The target was the HTH hxlR-type domain-containing protein from Alphaproteobacteria.

Target sequence: MTSTWGVLTLIALKSGTLRFSELRRKVNGVSERMLTQTLQQLEGDRLLTRRSYPVVPPHVEYTLTDLGHEAAAHVECLANWVEDHMPQLAAMPEQA

Starting minibinder sequence: SHRKRAIREILEPLGRALAESLLAVIKKKGLADPKEDREPVERLLAATVDVLHEQVEAVLDAQ

Backbone model:
């Protein structure tokens, strides 16, 4: 299941272009392997672009595409709805 | 577990509605290939439901 990291990575990139190490810090708990796999999946889905600079040490940056920004806005919309309705969700009955 | 299931039953239709909204917006803006982008969009919003459901569960379990 890589979907959790994809959602969190997409949200982290709303603020602008980030390097791999910056994403690792913003996406708490993700391993390097999982973040690499997640970024490859998001790039394949055309939600972000990857830019590599030919320098030493290598420098790689990730930026949301316009498609990625629309996707992130919808993800955030659902997240905001849940936050706004947490008291009502918490008050739902537990019994059968 | 009944409350957890009930919460998911609220969130899943919302996720599907937002996936359809996203598909409509990106098609209108010319950002999408409708055949290639439906599955990734649906996957993303379903994953968003999963993430948020886990967060709600964690809040409820911490009380």
């Amino acid at each position: 299941m890589t979907s959790t990291w994809g959602v969190l990575t997409l949200i982290a990139l709303k603020s602008g272009t980030l390097r791999f190490s910056e994403l690792r810090r913003k996406v708490n708990g993700v391993s390097e392997r999982m973040l690499t796999q997640t970024l490859q999946q998001l790039e394949g889905d055309r939600l972000l672009t990857r830019r590599s600079y030919p320098v030493v040490p290598p420098h790689v940056e990730y930026t949301l595409t316009d498609l990625g920004h629309e996707a992130a806005a919808h993800v955030e919309c659902l997240a905001n709805w849940v936050e706004d309705h947490m008291p009502q969700l918490a008050a739902m009955p537990e019994q059968a | 577990s009944h409350r957890k299931r009930a919460i998911r039953e609220i969130l899943e239709p919302l996720g599907r509605a937002l996936a359809e909204s996203l598909l409509a917006v990106i098609k209108k803006k010319g950002l999408a290939d409708p055949k290639e982008d439906r599955e990734p969009v649906e996957r993303l919003l379903a994953a968003t439901v999963d993430v948020l459901h886990e967060q709600v569960e964690a809040v409820l379990d911490a009380q």

All structures and outcomes below were computed from predicted models of the binding interface, and none was measured.

Round 1 introduced L14Y in the binder's first helix, and the mutation was computed to be highly unfavorable. L14 had rested against target L78 and W81. With tyrosine there, the complex could not be modelled with confidence, so there were no new contacts to compare. A larger ring with a polar tip may have been a poor fit for this hydrophobic patch. The starting design remained the parent sequence.

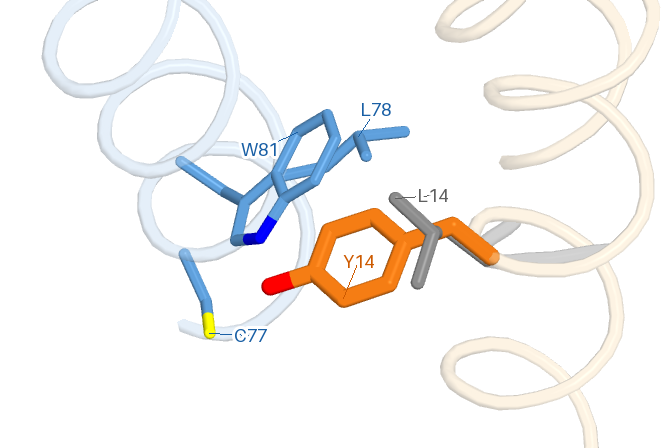
L14Y beside target C77, L78 and W81, with the old side chain in gray, the new one in orange and the target's residues in blue. The close-ups each come from a single predicted structure, whose polar contacts are dashed; some don't hold up in repeat predictions, and the text doesn't count them.

Round 2 made L31I in the loop between the binder's helices, and predicted affinity increased. Both leucine and isoleucine lay against target D66, so the contacts did not explain the gain. Isoleucine branches closer to the backbone and may have altered how the loop sat. L31I was carried into the parent sequence.

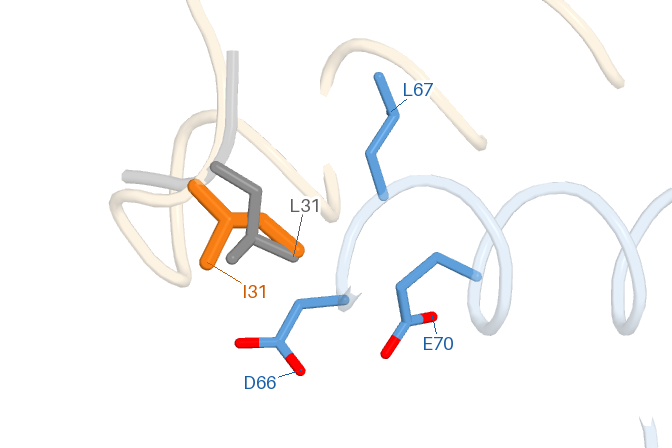
L31I with target D66, L67 and E70.

In round 3, S21A in the first helix gave what was expected to be a much weaker binder. The serine hydroxyl had formed a hydrogen bond with target H74, which an alanine side chain cannot do. Losing that bond was a plausible cause, although the variant yielded no reliable bound structure in which to check it. S21 was retained.

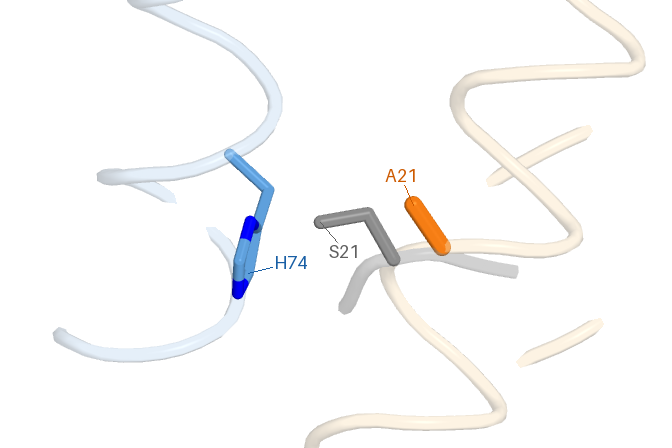
S21A with target H74.

Round 4 tested L18S, also in the first helix, and the variant was superior by the score. L18 had leaned on target L78, whereas the small, polar serine only grazed target H74. Binder L14 also lost its contact with target L78. The reduced packing did not account for an improvement, though a shorter side chain may have let the helix settle more comfortably against the target. L18S joined L31I in the parent sequence.

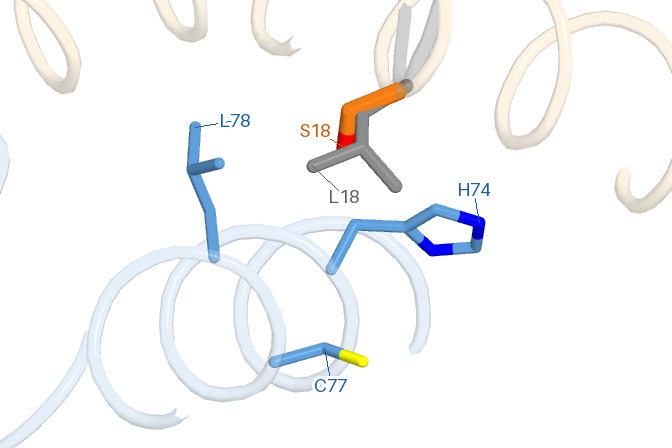
L18S near target H74, C77 and L78.

Round 5 placed L44F in the second helix, and predicted affinity decreased sharply. In the parent sequence, L44 touched target L10 and V75. Phenylalanine kept those partners and also reached target G6, V7, L47 and A71, while binder S18 came against target L78. The extra contacts probably reflected crowding of a site that leucine already filled well. The mutation was discarded.

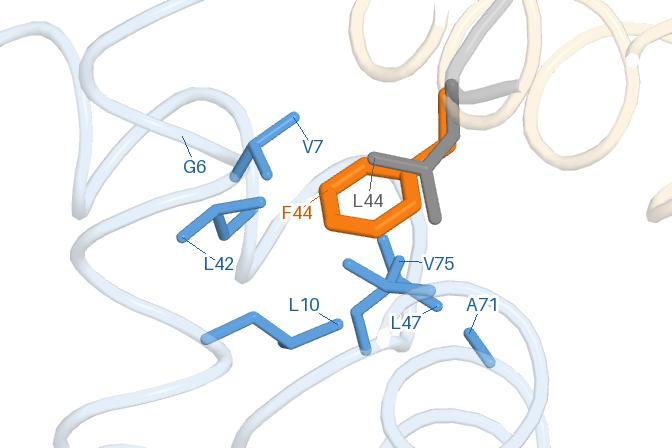
L44F among target G6, V7, L10, L42, L47, A71 and V75.

Round 6 tried R8Y in the first helix, which left predicted affinity about the same. Neither arginine nor tyrosine made lasting contact with the target, which likely explained why exchanging a positive charge for an aromatic ring mattered so little. The parent sequence kept R8.

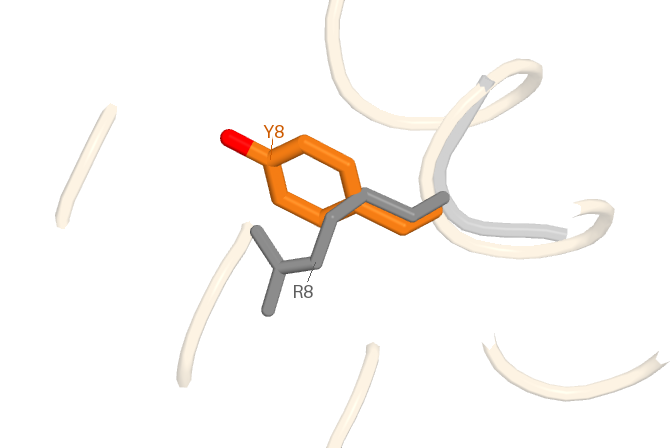
R8Y on the binder, with no target residue near enough to be drawn.

In round 7, the first-helix mutation L22H was far inferior by the score. L22 had nestled against target E70, A71 and H74, with a backbone hydrogen bond to H74. Histidine preserved all of this and added another hydrogen bond to H74, and binder L44 gained contact with target A71. One possible reading was that the new bond did not repay the cost of burying a polar ring where leucine had been. L22 stayed.

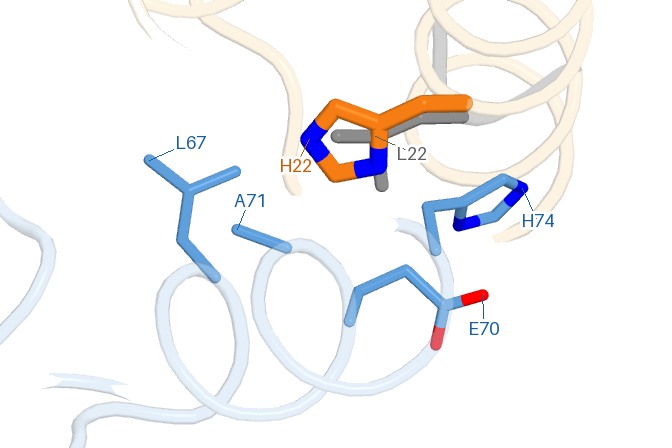
L22H alongside target L67, E70, A71 and H74.

Round 8 brought V56L to the second helix and was computed to be strongly unfavorable. Valine and leucine both met target M86 and L89, but in the variant, binder V59 no longer touched target M86. The longer side chain may have propped this end of the helix away from the target. V56L was not carried forward.

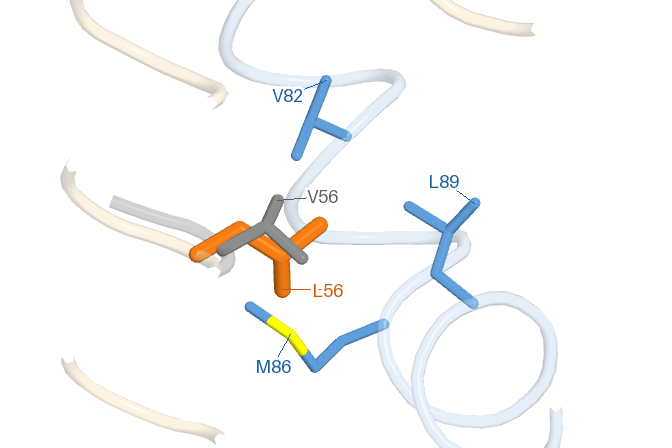
V56L with target V82, M86 and L89.

Round 9 made V59L, one turn farther along that helix, and the variant was level with the parent sequence by the score. Either residue lay against target M86. This position, near the binder's C-terminus, seemed to have room for an extra carbon without benefiting from it. The parent sequence was left as it was.

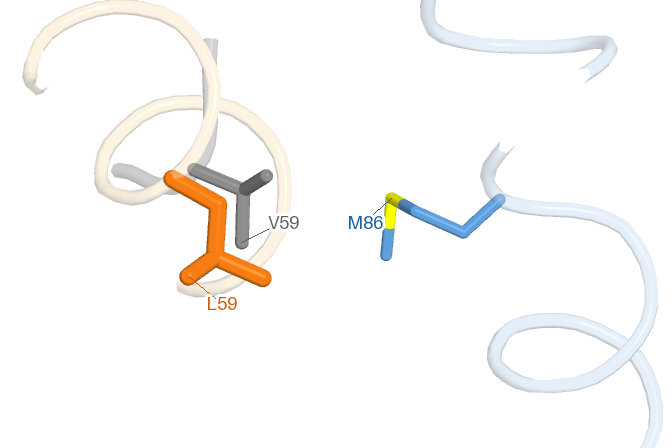
V59L next to target M86.

With V51Y in the second helix, round 10 produced little change in predicted affinity. V51 had contacted target T4 and V7, and tyrosine kept T4 while trading V7 for target L8. The ring apparently found an alternative hydrophobic surface of similar value. V51 was kept.

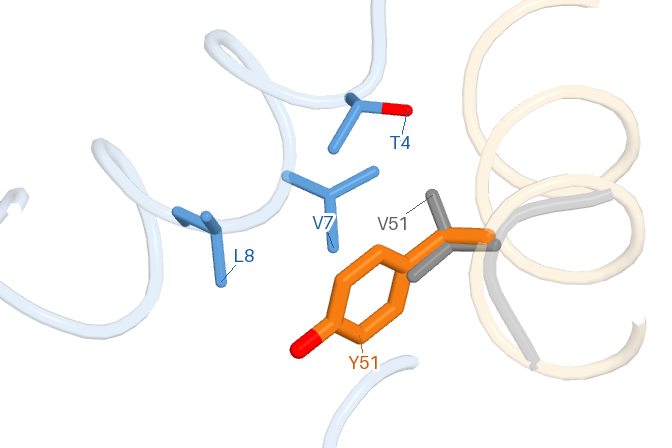
V51Y with target T4, V7 and L8.

Round 11 put V51S at the same position, and the result was expected to be a weaker binder. Serine still touched target T4 and formed a hydrogen bond with it, but it gave up valine's contact with target V7. Nearby, binder T48 switched from target V75 to V7. Taken with the tyrosine result, this suggested that the position needed nonpolar surface more than an exact shape, and that a hydrogen bond was an inadequate substitute. The mutation was dropped.

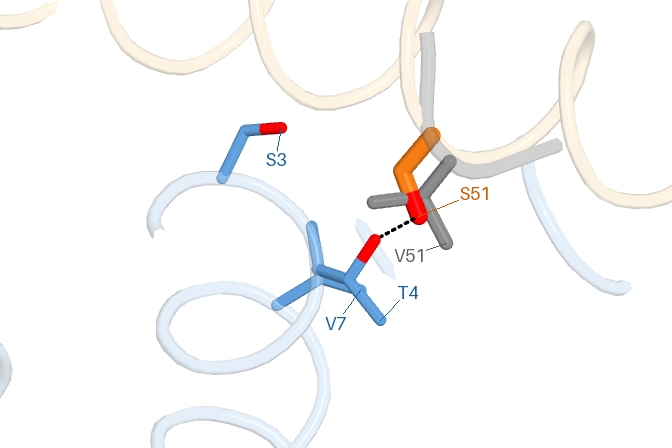
V51S with target S3, T4 and V7.

Round 12 returned to the first helix with L14F, and predicted affinity decreased by a wide margin. Phenylalanine sat against target W81 just as leucine did, so the contacts offered no explanation. Since tyrosine had also fared badly here, on an earlier parent sequence, the bulk or rigidity of the aromatic ring seemed a likelier problem than the tyrosine hydroxyl alone. L14 remained.

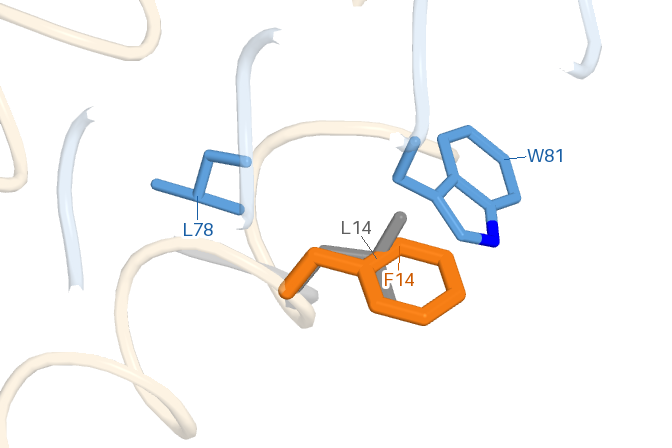
L14F beside target L78 and W81.

In round 13, I7L in the first helix was computed to be very unfavorable. I7 had only brushed target L89 and M92. Leucine pressed more fully on L89, while on the other helix binder V51 lost its contact with target V7. Because the two side chains are isomers, the penalty presumably came from shape, with the different branching perhaps shifting how the helices lay on the target. The parent sequence retained I7.

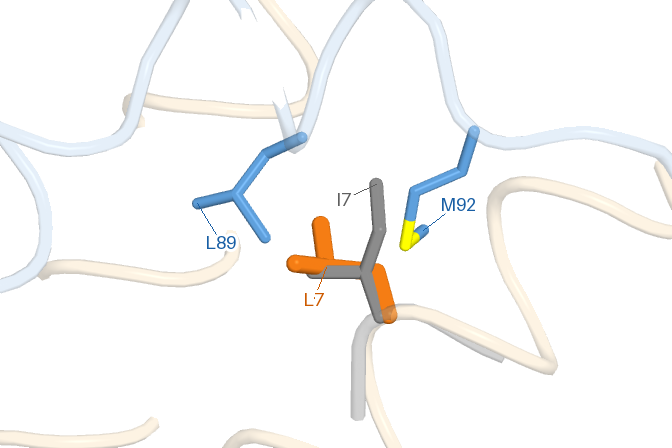
I7L near target L89 and M92.

Round 14 applied I31L, restoring the original loop residue, and was computed to be roughly neutral. Leucine kept the contact with target D66 and added a backbone hydrogen bond to target R46, and binder L14 regained target L78. The advantage of isoleucine in round 2 was therefore not evident with S18 present, so it may have depended on the surrounding sequence. With no clear gain from reverting, I31 stayed in the parent sequence.

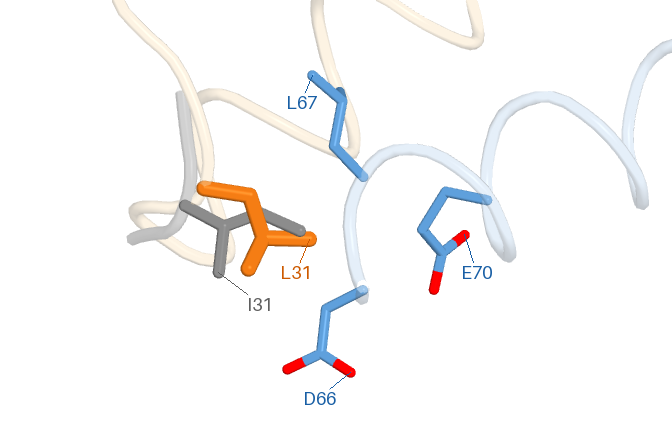
I31L with target D66, L67 and E70.

Round 15 tested H2Q at the start of the first helix, and predicted affinity was essentially unchanged. Histidine and glutamine each rested on target Q95. This contact joined the ends of the two chains, where either polar side chain seemed to serve. H2Q was not adopted.

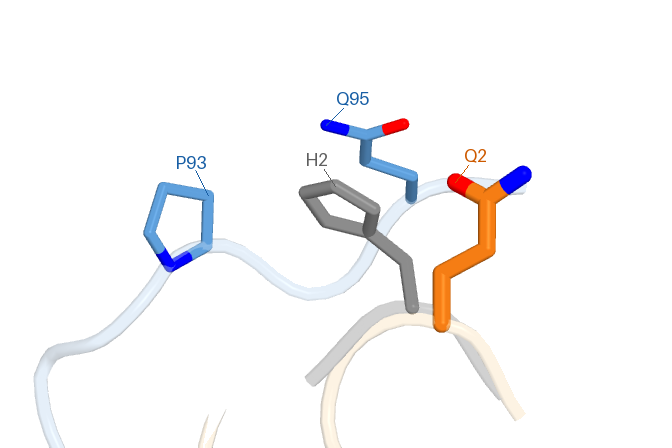
H2Q near target P93 and Q95.

In round 16, L22F in the first helix was inferior by the score. Phenylalanine maintained leucine's contacts with target E70, A71 and H74, including the backbone hydrogen bond, and extended to target L67. Binder I31 also picked up target L67, and binder L44 picked up target A71. The penalty was smaller than with histidine, which suggested that a ring fitted this site poorly and that a polar ring was costlier still. The parent sequence kept L22.

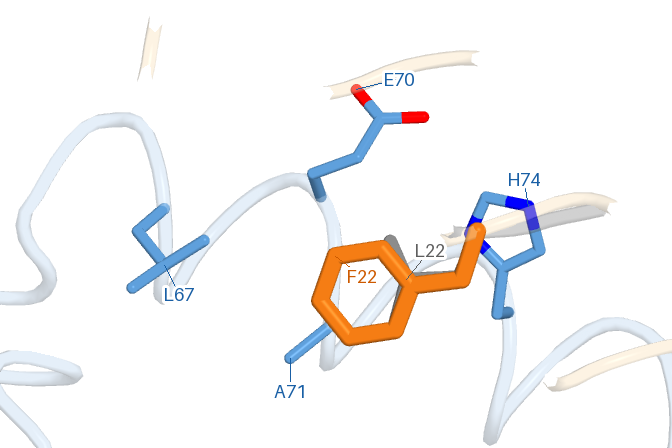
L22F alongside target L67, E70, A71 and H74.

Round 17 introduced L52A in the second helix, and the variant was expected to be a far weaker binder. L52 had spanned target L78, A79 and V82, whereas alanine reached only V82. Shortening the side chain probably left a gap over this hydrophobic stretch of target helix. The mutation was rejected.

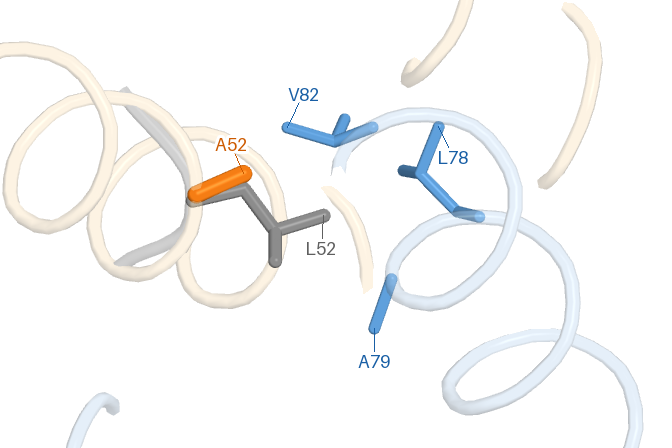
L52A facing target L78, A79 and V82.

The best design overall carried L18S and L31I. It was far superior to the starting design by the score, and its interface was predicted with confidence.

Final sequence: SHRKRAIREILEPLGRASAESLLAVIKKKGIADPKEDREPVERLLAATVDVLHEQVEAVLDAQ

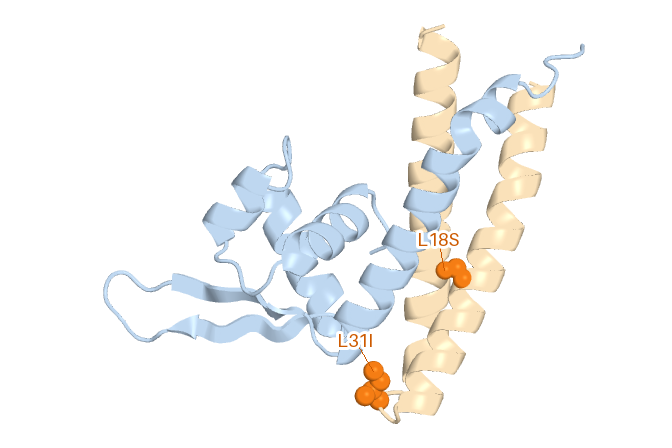
The whole final complex, with the target in pale blue, the binder in pale orange and the side chains from L18S and L31I as orange spheres.

For this target, the predictions favored a hydrophobic face built from closely fitting aliphatic side chains. Binder L14 lay on target W81, L22 on target E70, A71 and H74, L44 on target L10 and V75, L52 on target L78, A79 and V82, and V56 on target M86 and L89. Binder position 51 accepted valine or tyrosine beside target T4, and position 7 preferred isoleucine to leucine despite its light contact.

Among polar residues, the predictions favored serine at binder position 21, hydrogen-bonded to target H74, and serine over leucine at position 18. Salt bridges from binder R3, K29, D37 and R43 to target E94, E70, R46 and D45, respectively, appeared in both the starting and final models, but no mutation tested their worth. Binder positions 2, 8 and 59 tolerated the substitutions tried, and isoleucine at 31 was better than or comparable to leucine, depending on the parent sequence.

The changes to avoid, by these predictions, were rings at binder positions 14, 22 and 44, leucine at 7 and 56, alanine at 21 and 52, and serine at 51. Several of those added contacts or hydrogen bonds and still lowered predicted affinity, so matching a side chain's size and shape to its site appeared to matter more than touching more of the target.